# Nanobody variants against a Trifolieae cytochrome P450

The target was a cytochrome P450 from Trifolieae, possibly a single domain of it.

Target sequence: MVHKCNIDAAFSSLNNRVGIGVCIRDEDGAYVLAKYEQFTLLCDVKIGEALGLLSALNWVHDLNLGPVEFELDSKVVVDKFHSNKGDDTELGEIVSHCRRLFFSHYNNSSVEFIRRQANDVAHSLAKAATYVASPQI

Starting nanobody binder, numbered sequentially: EVQLVESGGGLVQAGGSLRLSCAASGSIANIKQVGWYRQAPGKQRVVVASIILGTFIQYSNSVKGRFTISRDNAKNTVYLQMNSLKPEDTAVYYCWLDGGGLEEYWGQGTQVTVSS

Computed backbone of the complex, before any changes:
């Protein structure tokens, strides 16, 4: 019926990285798939959360799961996603890209705010991604 | 498999400019992250600038306002324009490409030496 996709970001000042965790659950809440990745030289968690949404939108589209509810514990990103007002900050540009992808590729789907407690798996993946070696010698 | 070849390094006086180029053997249009690292003598290799998800540019604080990263997708080339160079910028500069899924590729490095 409707899959749920949880997204979170974590920042590691030690490694100067933002880690992204994405977890997909089916309509019954059972685990389906998960992914983590990181971005180097990214020092703003809100930018990381927006890039996490962008990454998830690209990835989940390739999975052909039908309707998806994307869930984040970043109210700032979710509010900007639903806003019709222009925003020429870096965050606004990323969110605008997310909106274009979402409205181009997804039907009967949504982007919603959730509380941190409901996002624990994605958060754990995001933290783990900050320790993955890349880039390195 | 992607090969990266840097060029444009050299010796320059403080206050001068250099432009580094990195030619990639494959498309860079859809790469997760591409950019530049540098390694000063006796120090760890550190990130200088990157292009994230094709369009979003980030710089280390030490180079903001002086360096500009750019790319030309038709030539599969990434550039680093380095202005107002300081002796502290002396390092081997490496082009690097992160394809996602922990795939990454490095160039051989190009030496930049800034004399005072």
């Amino acid at each position: 019926m409707v899959h749920k996709c949880n997204i979170d970001a974590a920042f590691s000042s030690l490694n100067n990285r933002v880690g992204i965790g994405v977890c997909i659950r089916d309509e019954d809440g059972a685990y389906v798939l998960a992914k983590y990745e990181q971005f180097t030289l990214l020092c703003d968690v809100k930018i990381g959360e927006a890039l996490g949404l962008l990454s998830a939108l690209n990835w989940v589209h390739d999975l052909n799961l039908g309707p998806v509810e994307f869930e984040l514990d970043s109210k700032v990103v979710v509010d900007k996603f639903h806003s019709n007002k222009g925003d020429d900050t870096e965050l606004g540009e990323i969110v605008s890209h997310c909106r274009r992808l979402f409205f181009s590729h997804y039907n009967n789907s949504s982007v919603e705010f959730i509380r941190r407690q409901a996002n624990d798996v994605a958060h754990s993946l995001a933290k783990a991604a900050t320790y993955v070696a890349s880039p390195q010698i | 498999e992607v090969q990266l070849v840097e060029s444009g390094g050299g010796l320059v006086q403080a206050g001068g400019s250099l432009r580094l180029s990195c030619a990639a053997s494959g498309s860079i249009a859809n790469i997760k992250q591409v950019g530049w690292y540098r390694q000063a003598p006796g120090k760890q290799r550190v990130v200088v600038a990157s292009i994230i998800l094709g369009t979003f540019i980030q710089y280390s604080n030490s180079v903001k306002g002086r360096f500009t990263i750019s790319r030309d997708n038709a030539k599969n080339t990434v550039y680093l324009q380095m202005n107002s160079l300081k002796p502290e910028d002396t390092a081997v500069y490496y082009c690097w490409l992160d394809g996602g899924g922990l795939e990454e590729y490095w160039g051989q490095g190009t030496q930049v030496t800034v004399s005072s």

All structures and binding effects described here came from computational prediction, not from laboratory measurement.

## The CDR1 and CDR2 side of the interface

Gln58→Pro altered CDR2 of the starting binder, which the model could not place reliably on the target. Predicted affinity after the mutation improved, and this variant became the working design. Pro58 rested against target Leu41, and its rigid, nonpolar ring may have helped settle the loop there.

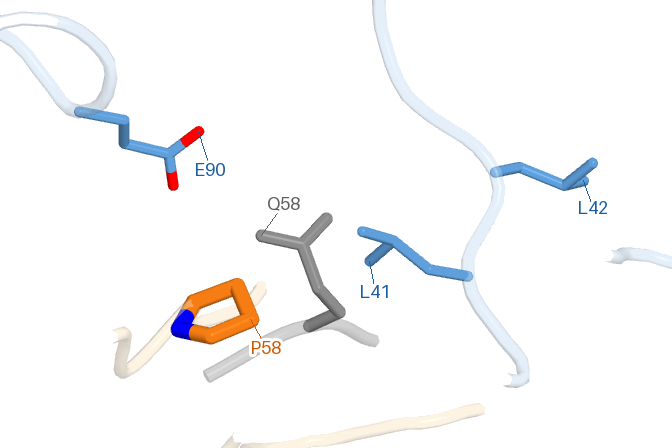
Gln58→Pro near target Leu41, Leu42 and Glu90, with the old side chain gray, the new one orange and target residues blue. Only one of the repeated predictions is pictured each time, with dashes for its possible hydrogen bonds; the description keeps to bonds found in a majority of the models.

Lys32→Ser shortened a CDR1 side chain that grazed target Glu37 and Phe39. According to the structural model, it decreased binding, and it was dropped. The binder no longer had a well-defined position, perhaps because serine lacks the reach and positive charge to engage Glu37.

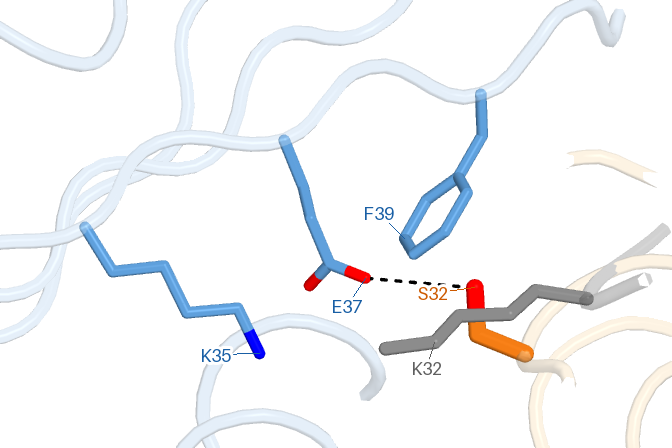
Lys32→Ser with target Lys35, Glu37 and Phe39.

Thr55→Glu replaced a CDR2 residue lying against His97 on a target helix. The prediction marked it as strongly affinity-reducing, and Thr55 stayed. The docking again became uncertain. A longer, acidic side chain may be unwelcome beside a helix that already carries Glu90 and Glu93.

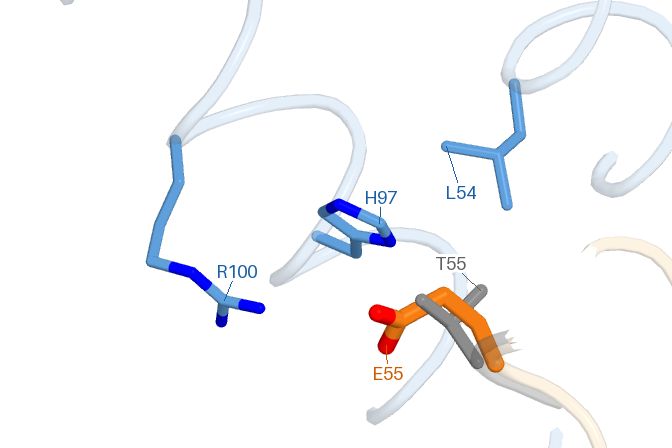
Thr55→Glu with target Leu54, His97 and Arg100.

## The target's strand and neighbouring helices

Asp98→Val changed a CDR3 residue in marginal contact with Gln38 on a target strand. Should the binder carry it, affinity was expected to hold roughly steady, so it was not adopted. Val98 made no persistent contact, although binder Leu102 now leaned on Gln38. Neither aspartate nor valine seemed to contribute much here.

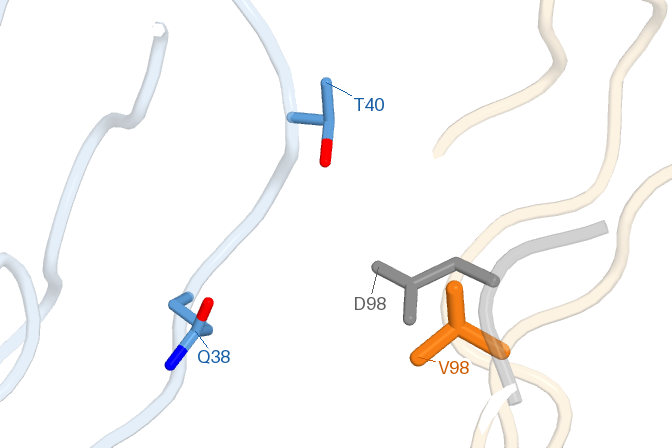
Asp98→Val with target Gln38 and Thr40.

Asp98→Arg placed a long, basic side chain at the same site beside target Gln38. The computed call was that binding went sharply up, and the mutation entered the working design. Arg98 packed against Gln38 and hydrogen-bonded to it and to target Thr40. Binder Lys32 also gained packing with target Glu37, as did binder Leu102 with target Tyr36 and Gln38. Arginine's reach and hydrogen-bond donors probably anchored CDR3 to the strand, outweighing the like charge of nearby target Arg17.

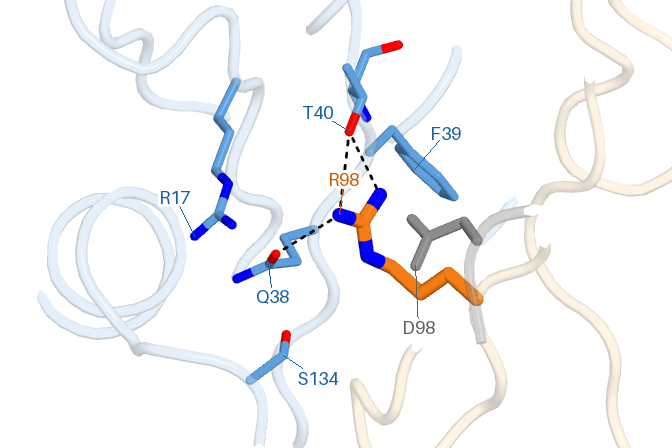
Asp98→Arg with target Arg17, Gln38, Phe39, Thr40 and Ser134.

Phe56→Trp enlarged a CDR2 ring nestled among target Leu41, Ile47, Leu51, Glu90 and Ile94. In this variant, modelled recognition of the target was far poorer than in the working design, which kept Phe56. Tryptophan touched the same residues, so the contacts did not explain the loss. The larger ring may have fitted this mostly hydrophobic pocket less comfortably.

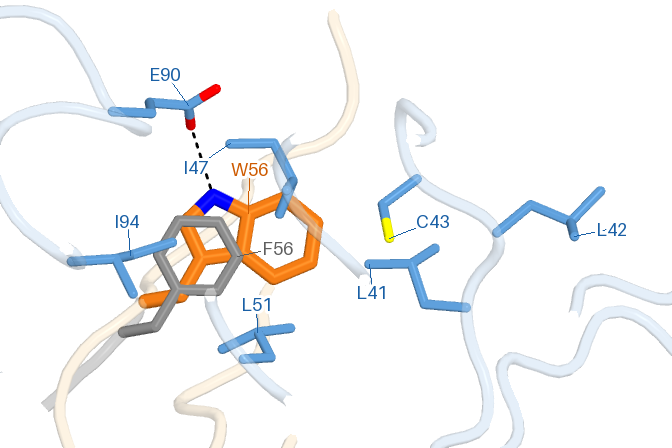
Phe56→Trp with target Leu41, Ile47, Leu51, Glu90 and Ile94.

Gly101→Tyr added an aromatic ring at a CDR3 position with no lasting target contact. Predicted affinity afterwards was essentially unchanged, and glycine was retained. The tyrosine only brushed target Pro135, apparently burying too little surface to matter.

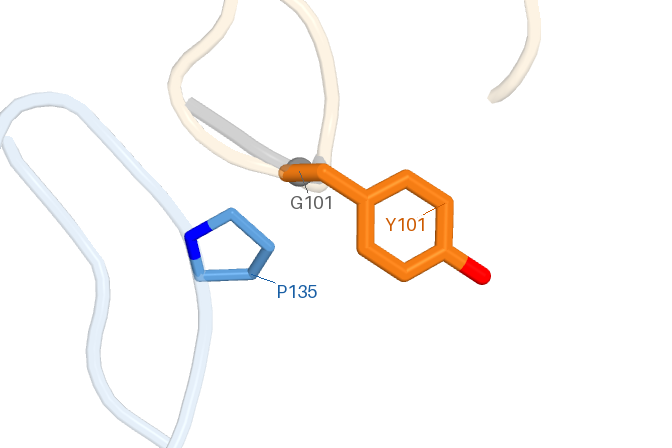
Gly101→Tyr with target Pro135.

Lys32→Gln and Leu102→Phe were introduced together. Lys32 had formed a salt bridge with target Glu37, close to target Lys35. In CDR3, Leu102 had packed against target Tyr36, Gln38 and Val132, with a backbone hydrogen bond to Ser134. According to the model, the pair greatly decreased binding, and both were discarded. Gln32 reached Glu37 through a neutral hydrogen bond, while Phe102 added contact with Glu37 but lost the Ser134 bond. Losing the salt bridge may have mattered, but the two effects could not be separated.

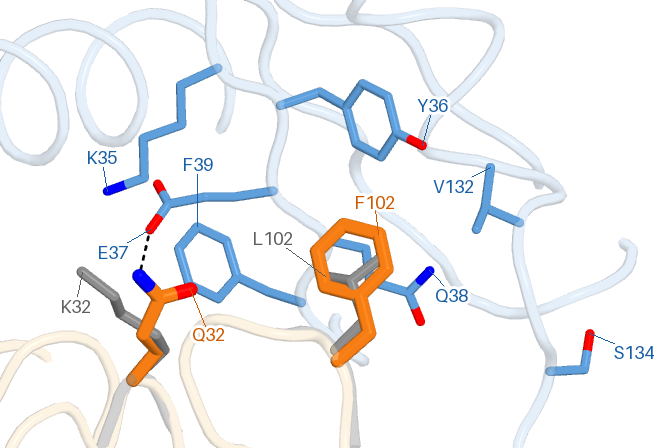
Lys32→Gln and Leu102→Phe with target Lys35, Tyr36, Glu37, Gln38, Val132 and Ser134.

Arg98→Leu substituted a nonpolar residue for the one bonded to target Gln38 and Thr40. It was predicted to be strongly affinity-reducing and was rejected. Leu98 touched target Phe39 instead, and binder Lys32 and Leu102 lost part of their hold on the target. As with valine, a hydrophobic side chain apparently could not stand in for arginine's hydrogen bonds.

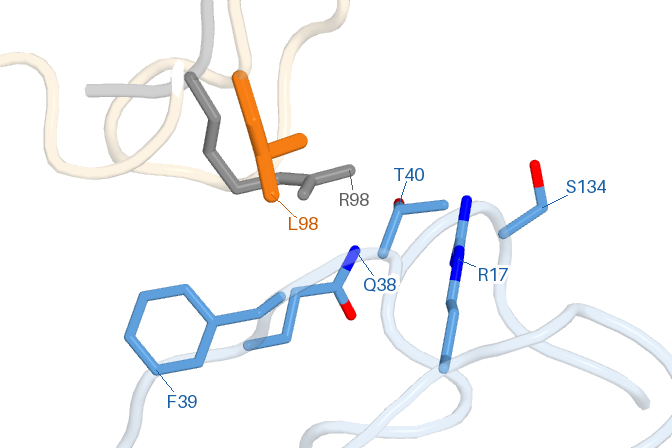
Arg98→Leu with target Arg17, Gln38, Phe39, Thr40 and Ser134.

Phe56→Pro removed the aromatic ring from the target pocket around Ile47, Leu51 and Ile94. With this mutation, affinity was expected to fall steeply, and it was not kept. Pro56 scarcely reached target Glu90. Binder Ile52 and Pro58 left target Leu41, and binder Thr55 shifted from target His97 to Ile94. Proline probably emptied the pocket and distorted CDR2. Taken with the tryptophan result, this suggested a site sized for phenylalanine.

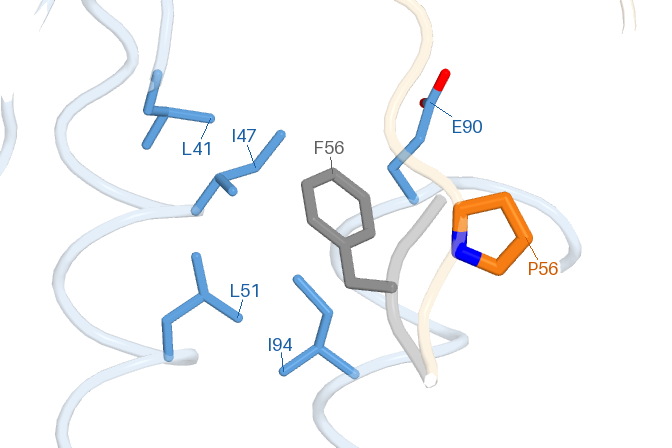
Phe56→Pro with target Leu41, Ile47, Leu51, Glu90 and Ile94.

Leu53→Tyr changed a CDR2 residue seated on target Phe39, Leu54 and Ser55, between strand and helix. The model called binding far down, so Leu53 remained. Tyr53 kept those partners, reached target Asn58 and hydrogen-bonded to target Glu37, and binder Arg98 gained a bond to the target Gln38 backbone. However, binder Lys32 no longer packed on Glu37. The bulky ring may have intruded on that pairing, at a cost the added contacts did not repay.

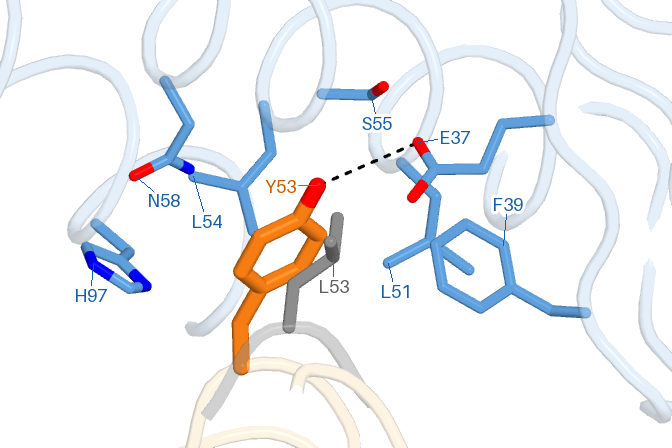
Leu53→Tyr with target Glu37, Phe39, Leu54, Ser55 and Asn58.

Lys32→Arg and Leu102→Asn jointly altered the salt-bridge partner of target Glu37 and the residue lying on target Tyr36, Gln38 and Val132. Predicted recognition improved over the working design, and both mutations were carried forward. Arg32 preserved the salt bridge, while Asn102 packed along Tyr36 to Gln38 and hydrogen-bonded to the backbone of both. Binder Arg98 also bonded to the Gln38 backbone, and binder Thr55 gained a hydrogen bond to target His97 and packing with Ile94. A small amide plausibly suits an exposed strand edge, though neither mutation was tested alone.

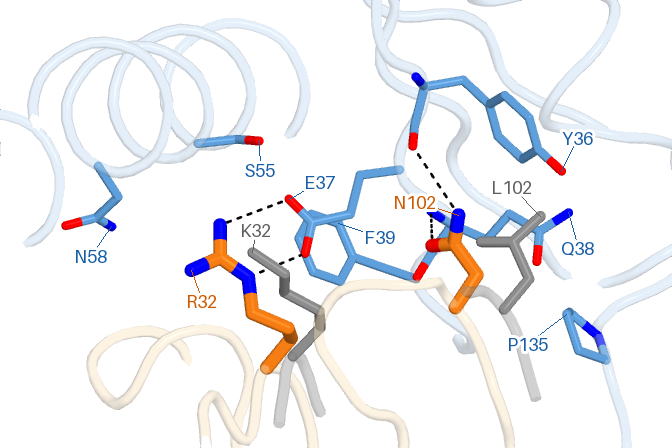
Lys32→Arg and Leu102→Asn with target Tyr36, Glu37, Gln38, Phe39 and Ser55.

## The target's C-terminal tail, strand and CDR2 contacts

Glu104→Asp shortened a CDR3 residue that lay against Ser134 in the target's tail, hydrogen-bonded to Gln136 and paired backbone to backbone with Pro135 and Ile137. Computed affinity after the mutation was greatly reduced, and Glu104 was retained. Asp104 kept only a glancing contact with Pro135. Binder Trp96 and Arg98 lost packing with target Thr40 and Gln38, respectively, although new contacts appeared elsewhere. Since the charge was unchanged, glutamate's length or backbone preference probably supported the pairing with the tail.

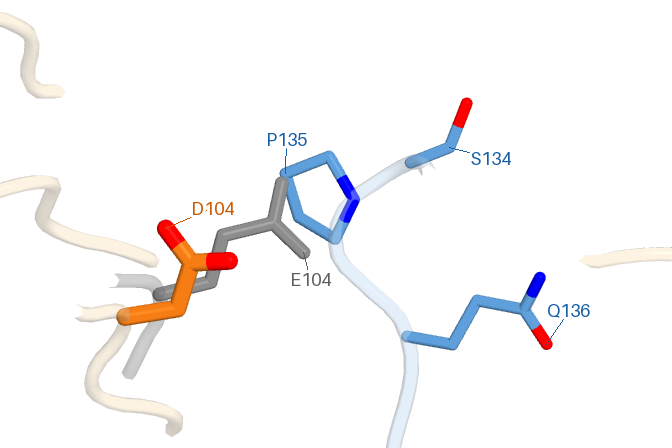
Glu104→Asp with target Ser134, Pro135 and Gln136.

Leu53→Ile moved the branch point of the side chain resting on target Phe39, Leu54 and Ser55. According to the model, it left binding about the same, and it was not taken up. Ile53 held Phe39 and Leu54 but not Ser55. Binder Glu103 gained contact with target Pro135, while binder Thr55 lost target Ile94. The site seemed to accept a similarly sized aliphatic residue more readily than tyrosine.

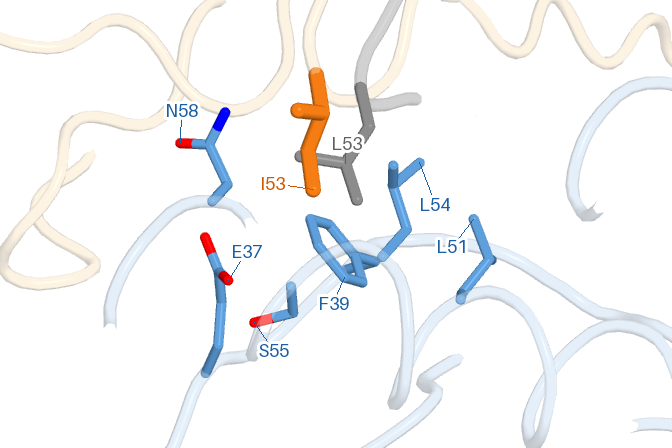
Leu53→Ile with target Phe39, Leu51, Leu54 and Ser55.

Thr55→Asp was combined with Asn102→Lys. Thr55 had touched target Glu93 and Ile94 and hydrogen-bonded to His97, while Asn102 had bonded to the backbone of the target strand. The pair was predicted to be strongly affinity-reducing and was set aside. Asp55 merely packed against His97, and Lys102 against Tyr36. Binder Arg32, Ile52 and Arg98 also lost contacts. The result echoed the earlier acidic substitution at position 55, but the missing strand hydrogen bonds could equally have been responsible.

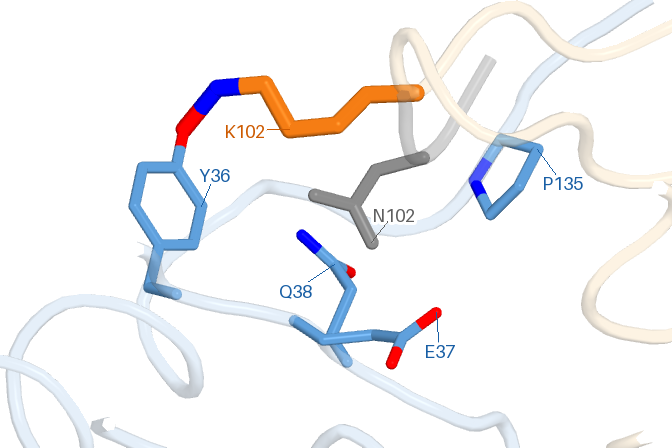
Asn102→Lys with target Tyr36, Glu37, Gln38 and Pro135.

Ser50→Val and Tyr59→Leu changed CDR2 residues that only skimmed target Thr40 and Leu41, respectively. Should the binder carry both, its affinity was expected to fall markedly, so neither was kept. Val50 had no stable contact, and Leu59 grazed Leu41 and Leu42. Binder Arg98 lost a hydrogen bond to target Ser134, and binder Asn102 lost packing with target Tyr36 and Glu37. One or both original residues may have supported the binder's shape or orientation indirectly.

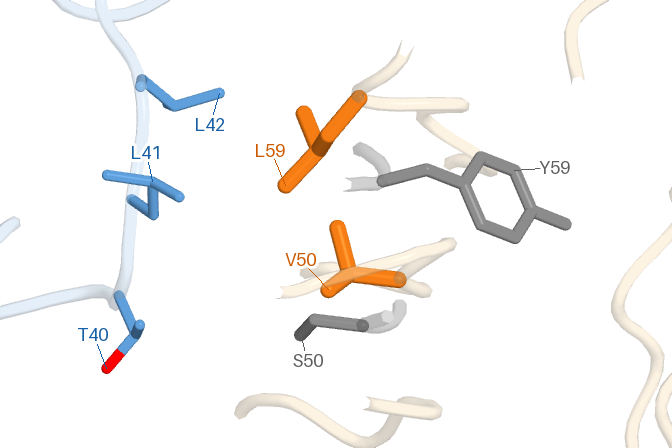
Ser50→Val and Tyr59→Leu with target Thr40, Leu41 and Leu42.

Tyr105→Arg replaced a CDR3 residue lying against target Ile137. The computed call was that binding went up, and the mutation joined the working design. Arg105 kept the Ile137 contact, and binder Glu103 gained packing with target Pro135. The flexible side chain may have let CDR3 sit closer to the tail, although the contacts offered only a partial explanation.

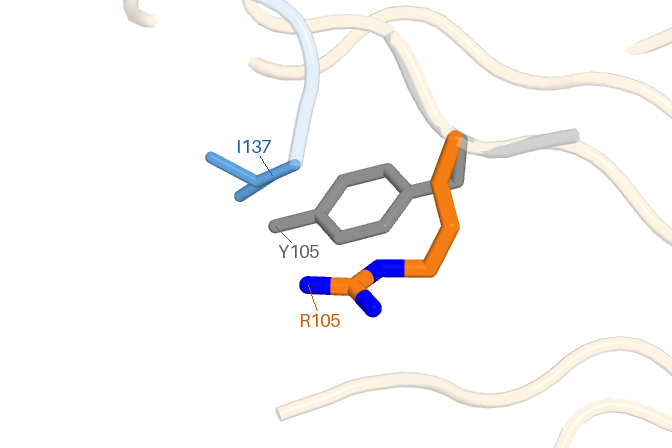
Tyr105→Arg with target Ile137.

Arg98→Thr and Arg105→Trp exchanged the residue bonded to target Gln38, Thr40 and Ser134 and the one touching target Ile137. Modelled recognition was far poorer than in the working design, which was left unchanged. Neither new residue held a consistent contact. Binder Asn102 lost part of its grip on the strand, though binder Arg32 gained a hydrogen bond to target Ser55. Removing Arg98 was a plausible cause given the leucine result, but Trp105 may also have contributed.

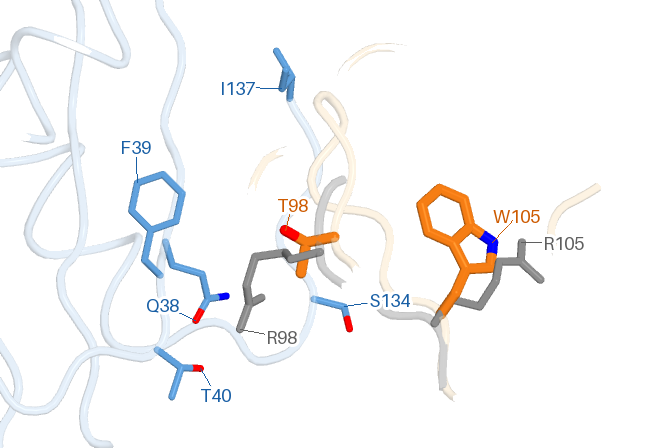
Arg98→Thr and Arg105→Trp with target Gln38, Phe39, Thr40, Ser134 and Ile137.

## The interface as a whole

The best design carried Lys32→Arg, Gln58→Pro, Asp98→Arg, Leu102→Asn and Tyr105→Arg. It had a confidently modelled interface and was predicted to bind far better than the starting nanobody.

Final sequence: EVQLVESGGGLVQAGGSLRLSCAASGSIANIRQVGWYRQAPGKQRVVVASIILGTFIPYSNSVKGRFTISRDNAKNTVYLQMNSLKPEDTAVYYCWLRGGGNEERWGQGTQVTVSS

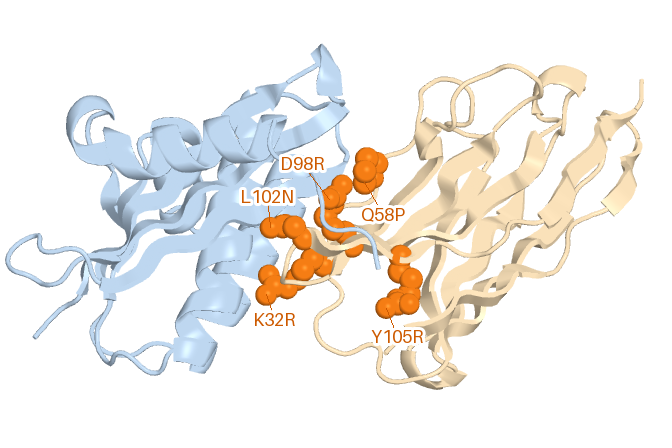
The final complex, with the target pale blue, the binder pale orange and side chains that differ from the start as orange spheres.

Along the target strand from Tyr36 to Thr40, the predictions favored polar partners. The clearest was binder Arg98, a long hydrogen-bond donor reaching target Gln38, Thr40 and Ser134. A basic residue at binder position 32 paired with target Glu37, and Asn102 bonded to the strand backbone, although Arg32 and Asn102 were supported only as a pair.

Across the target helices and Leu41, the predictions favored closely fitted CDR2 side chains: phenylalanine at 56 in the hydrophobic pocket, leucine or isoleucine at 53, neutral threonine at 55 beside target His97, and proline at 58. At the target's tail, they favored binder Glu104 for backbone pairing and Arg105 against target Ile137.

They disfavored acidic residues at binder position 55, loss of the positive charge at 32, short or nonpolar residues at 98, tyrosine at 53, tryptophan or proline at 56, aspartate at 104, and changing Ser50 and Tyr59 together to aliphatic residues. Added bulk or extra contacts did not by themselves raise predicted affinity.